# Designing a minibinder for a bacterial aldo/keto reductase

A phenylalanine on one strand of this bacterial aldo/keto reductase marks the site, where a helix and two strands of the 68-residue starting binder converge.

Target: MYGRAEEVVGAITTQLPNPDSFFYATKVWTQGREAGRRQMQDSLRKLGRPRVDLMQIHNLLDWQTHLPLLRAWKASGKVRYLGITHYTDSRHEELERVMRRESFDFVQFNYSILDRHAEQRLLPAAADLGVATLINRPFSEGVLLEKLYRRPLPPWAAELGVSTWAGFLLKFILSHPAVTCVIPGTSRPEHLTDNLAAATGPLPDAATREKMAAYVQNL

Starting binder: MSDDDDILEQFKTRKFIVWDTSDGILPLEPLPNGRVLVEPVDNEESKLTEEEIKELFEEALKQAEKLK

All structures and effects here come from comparing computed models, not from measurements. Each step makes several substitutions in the reference, the best design so far, so none can take sole credit or blame.

## The second helix and the long loop

Q: Binder Ile17 lies against target Leu174 and Val182, while Ile53 and Phe57 share target Ile12. Are I17V, I53E and F57M favourable or unfavourable for predicted binding?

A: Unfavourable. No reliable pose emerges, so the new contacts are unknown. A charge beside target Ile12 may be costly.

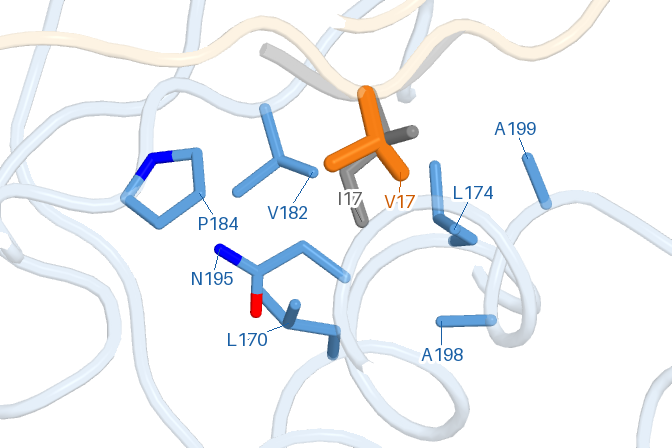
I17V near target Leu174 and Val182, with the old side chain gray, the new one orange and target residues blue. Each close-up shows one of several predicted models, with close polar atoms joined by dashes; the text goes by what most predictions agree on, which may be fewer bonds.

Q: Binder Leu37 meets target Phe23, Glu50 grazes Ile12, Glu58 meets Leu16, and Leu61 covers Ser21 and Phe22. Is the L37R, E50K, E58F, L61F variant a stronger predicted binder than the reference?

A: No, weaker. The model cannot place it with confidence, leaving the cause open.

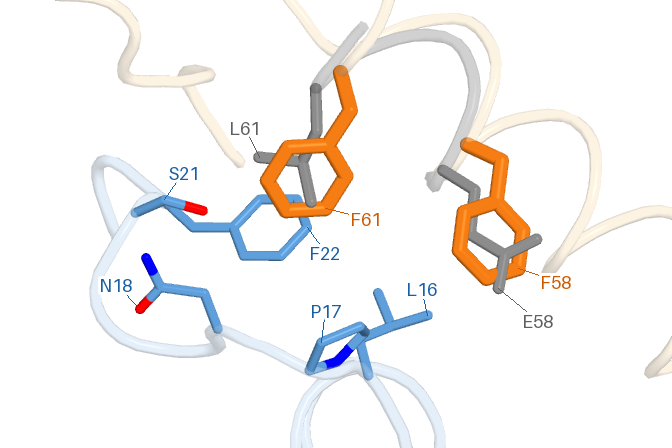
L61F and E58F near target Leu16, Ser21 and Phe22.

Q: Binder Phe16 rests on target Thr180 and Cys181, Asp20 on Pro184 and Leu37 on Phe23, while Glu29 brushes Cys181. Is the F16L, D20K, E29I, L37M variant worth pursuing?

A: Yes, it is predicted to bind better and becomes the reference. Leu16 keeps the backbone hydrogen bonds, Lys20 meets target Gly185, and Met37 also reaches target Ala25 and Leu134. Flexible methionine may fit this nonpolar surface better.

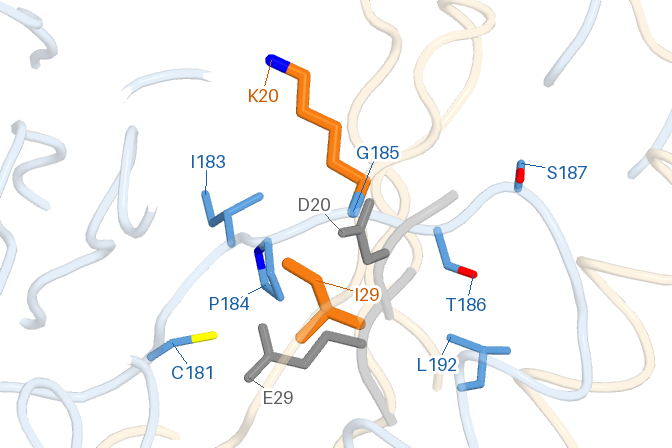
D20K and E29I near target Cys181, Pro184 and Gly185.

Q: Binder Lys20 touches target Gly185, Lys54 lies across Ile12 and Leu16, and Glu59 has no steady partner. Would you expect K20D, K54A and E59Y to help engagement?

A: No, they should hinder it. Asp20 spreads over target Pro184 to Thr186 and Tyr59 reaches target Leu192 and Thr193, but Ala54 scarcely meets the target. Losing lysine's long nonpolar stem may outweigh those additions.

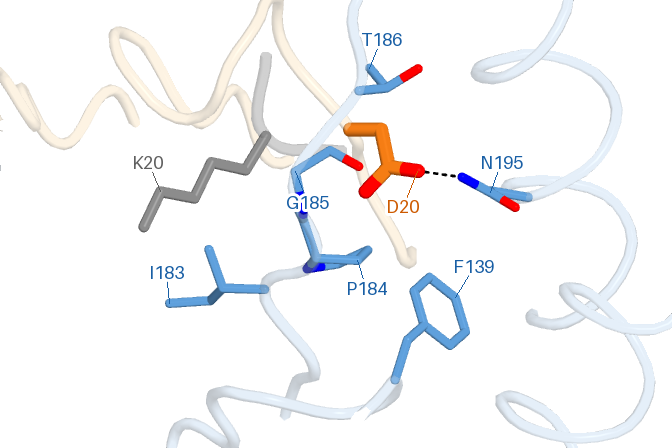
K20D beside target Pro184, Gly185 and Thr186.

Q: Binder Val18 covers target Val182 to Pro184, Trp19 meets Leu192, and Glu58 meets Leu16. Are V18G, W19F and E58I favourable or unfavourable in the model?

A: Favourable, and all are kept. Gly18 retains only the backbone bond to target Val182, while binder Ile29 now reaches target Ile183. Phe19 and Ile58 keep the same partners; isoleucine plausibly suits a leucine neighbour better than glutamate does.

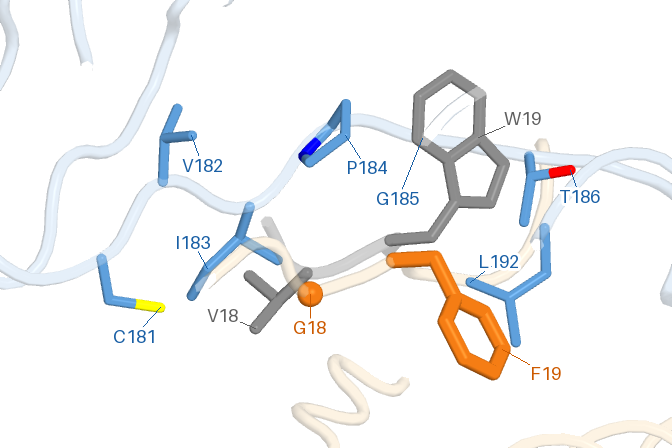
V18G and W19F near target Val182, Ile183 and Leu192.

## The second strand and the flanking contacts

Q: Binder Val36 pairs with the backbone of target Ser21 and Phe23 and touches Phe22, while Asp42 grazes Met1 and Tyr2. Is the V36F, D42K variant a stronger predicted binder?

A: No, far weaker. Phe36 preserves the pairing and Lys42 settles against target Met1 and Tyr2. These contacts do not explain the drop, though crowding or a positive charge near target Arg4 might.

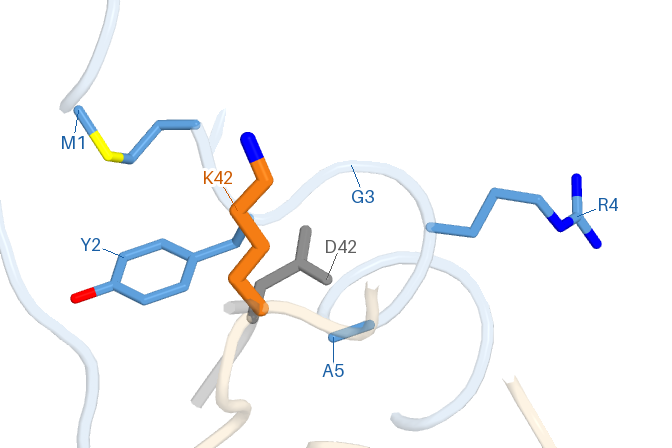
D42K near target Met1, Tyr2 and Arg4.

Q: Binder Ile17 sits among target Leu174, Leu196 and Ala199. Arg35 forms a salt bridge with target Asp53 but lies near Arg80, and Glu44 has no steady partner. Is the I17V, R35T, E44P variant worth pursuing?

A: Yes, modelled binding improves, making it the reference. Val17 occupies much the same pocket, Thr35 touches target Ser21, and Pro44 skims target Tyr2 and Gly3. Relieving repulsion from Arg80 may repay the lost salt bridge.

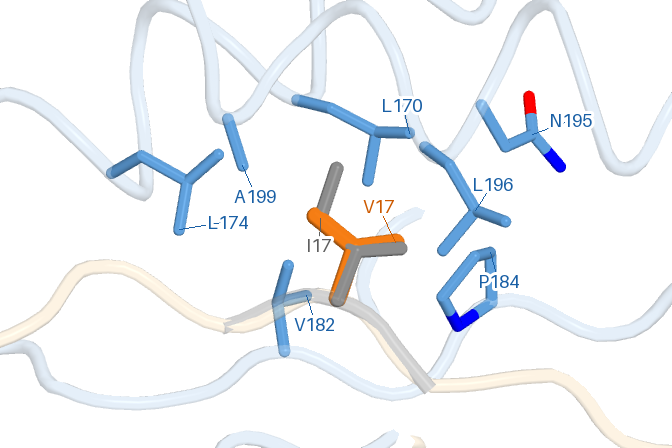
I17V among target Leu174, Pro184, Leu196 and Ala199.

Q: Binder Arg14 brushes target Thr180, and Gln63 rests on Leu196. Would you expect R14H and Q63E to help?

A: Yes, they should, and both carry forward. Each keeps its partner, so the contacts leave the gain unexplained.

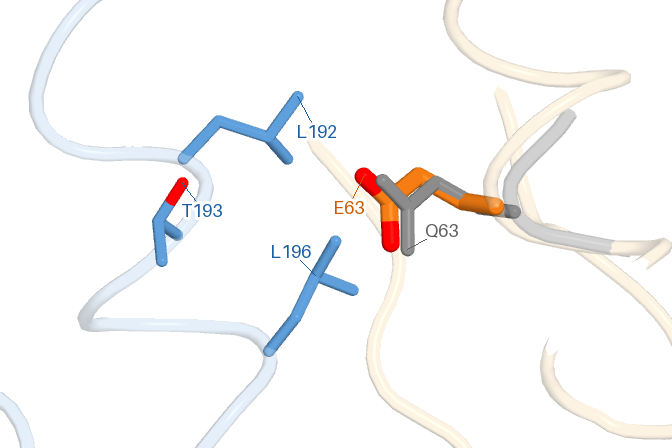
Q63E near target Leu192 and Leu196.

Q: Binder Leu16 touches target Cys181, Glu39 bonds to Lys27 and Gln56, Asp42 hydrogen-bonds to the backbone of Arg4 and Ala5, and Glu63 meets Leu196. Are L16F, E39D, D42T and E63R favourable or unfavourable for predicted binding?

A: Unfavourable. Phe16 adds packing on target Thr180 and Arg63 on target Leu192, but the shorter Asp39 misses Gln56 and Thr42 loses the backbone bonds. Aspartate probably suits the start of that target helix, where backbone NH groups are exposed.

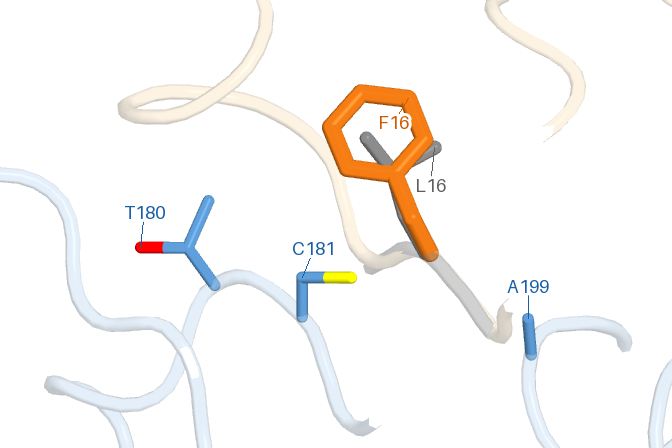
L16F beside target Thr180 and Cys181.

## The two helices and nearby loops

Q: Binder Thr21 grazes target Thr186, while Phe57 spans Val9, Ile12, Thr13, Leu16 and Phe22. Is the T21F, F57M variant a stronger predicted binder?

A: No, about equivalent, so the reference stays. Phe21 reaches target Thr186, Arg188 and Pro189, while Met57 keeps only target Ile12 and Phe22. The changes may offset each other, or both may matter little.

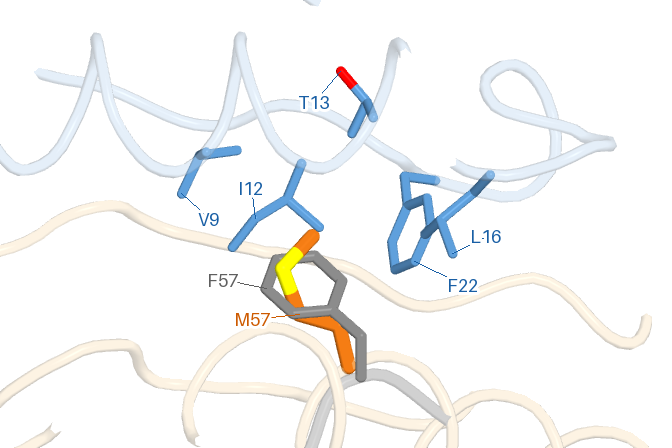
F57M near target Val9, Ile12 and Phe22.

Q: Binder Val17 fills the pocket by target Leu174 and Ala199, and Ile53 touches Met1 and Ile12. Is the V17N, I53F variant worth pursuing?

A: No, it is predicted to bind far worse. Asn17 bonds to the backbone of target Asn195 but leaves Leu174 and Ala199, while Phe53 adds target Val8 and Val9. Burying a polar amide in a greasy pocket is a likely cost.

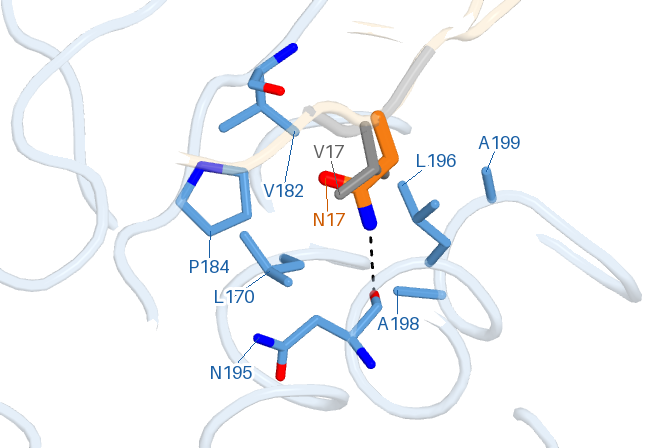
V17N among target Val182, Asn195, Leu196 and Ala199.

Q: Binder Ile7 meets target Phe23, Thr21 grazes Thr186, and Glu50 rests on Ile12. Would you expect I7L, T21F and E50Q to help?

A: No, they should hinder engagement. Leu7 stays on Phe23, Phe21 meets target Pro189, and Gln50 shifts to target Val8. The contacts show no clear cause.

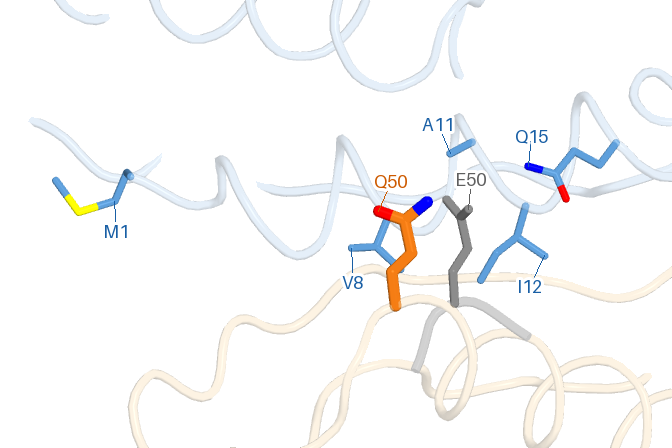
E50Q near target Val8, Ile12 and Gln15.

Q: Binder Asp5 barely reaches target Tyr81, and Phe57 covers the patch around Ile12 and Phe22. Are D5E and F57Y favourable or unfavourable in the model?

A: Unfavourable. Glu5 remains peripheral, and Tyr57 loses target Val9. Its hydroxyl may sit poorly in this largely nonpolar patch.

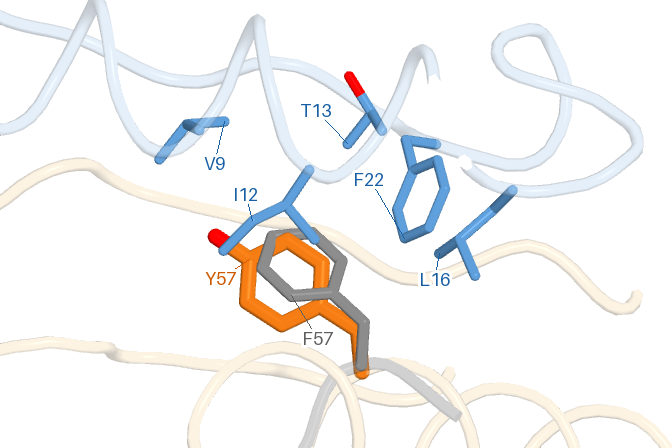
F57Y near target Val9, Ile12 and Phe22.

Q: Binder Ile7 meets target Phe23, Phe11 touches Phe106, Leu134 and Cys181, and Phe57 covers the Ile12 patch. Is the I7L, F11I, F57M variant a stronger predicted binder?

A: Yes, stronger, and it becomes the reference. Leu7 adds target Arg80, Ile11 keeps only Phe106, and Met57 holds Ile12 and Phe22. Binder Asp4 gains a salt bridge with target Arg51, so a smaller residue at 11 may let the first helix settle better. I7L and F57M also appeared in variants that did not improve, so context seems to matter.

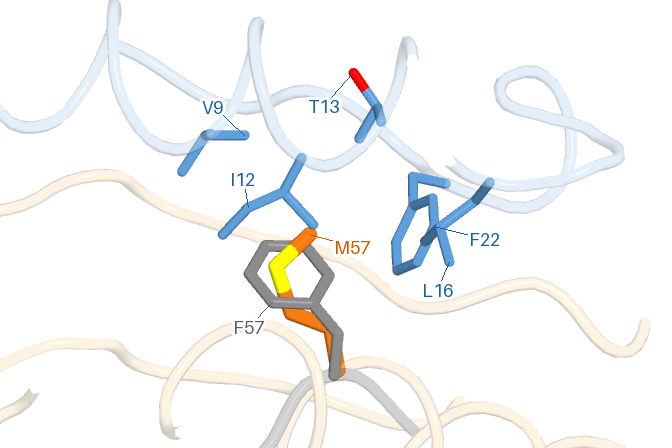
F57M beside target Ile12, Leu16 and Phe22.

Q: Binder Lys20 touches target Gly185, Thr21 has no steady partner, and Pro40 nestles against Ala5, Glu6 and Val9. Is the K20E, T21V, P40W variant worth pursuing?

A: No, computed binding is far worse. Glu20 makes a backbone bond with target Pro184, and Val21 stays free. Trp40 meets target Ala5 and Thr26 but loses Glu6 and Val9, suggesting it is too bulky for proline's niche.

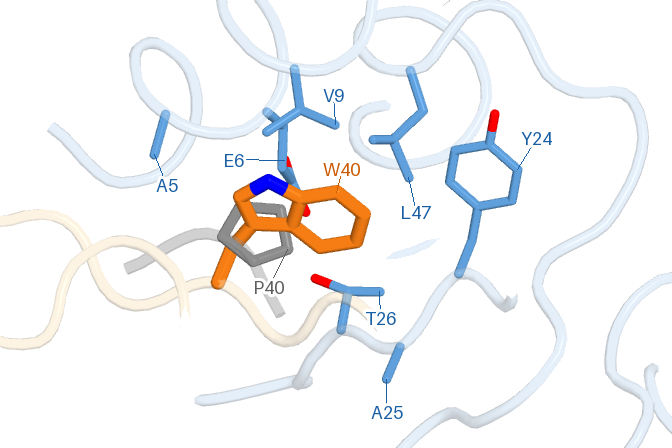
P40W near target Ala5, Glu6, Val9 and Thr26.

## What the target wants

The best design is the reference formed by I7L, F11I and F57M, and it is predicted to bind far better than the start.

Final binder: MSDDDDLLEQIKTHKLVGFKTSDGILPLIPLPNGTVMVEPVDNPESKLTEEEIKELMIEALKEAEKLK

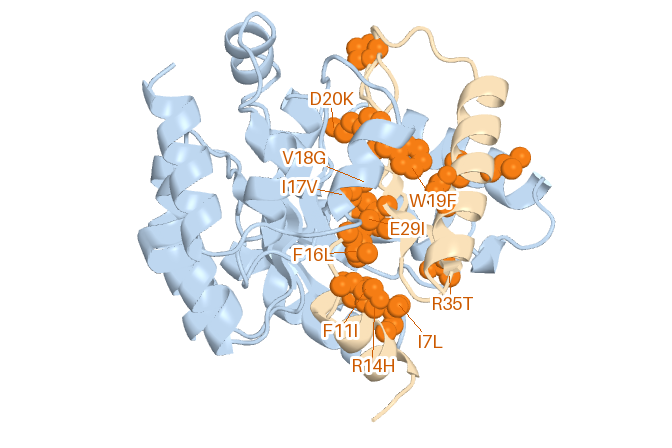
The final complex, with the target pale blue, the binder pale orange and side chains changed from the start as orange spheres.

The predictions favor backbone pairing in two places: binder 16 and 18 with target Thr180 and Val182, and binder 36 and 38 with target Ser21, Phe23 and Ala25. Around these they favor moderately sized nonpolar side chains: valine at 17 by target Leu174, leucine at 7 and methionine at 37 on target Phe23, isoleucine at 11 on target Phe106, and isoleucine at 53 and 58 with methionine at 57 along target Ile12 and Leu16.

At the rim, the preferred design has Asp4 facing target Arg51 and Arg80, Glu39 reaching target Gln56, Asp42 capping the target's first helix, and lysines at 20 and 54.

With the caution that no substitution was tested alone, the models argue against polar groups at binder 17, 53 and 57, large rings at 36 and 40, and replacing Asp42. More contact does not by itself mean stronger predicted binding.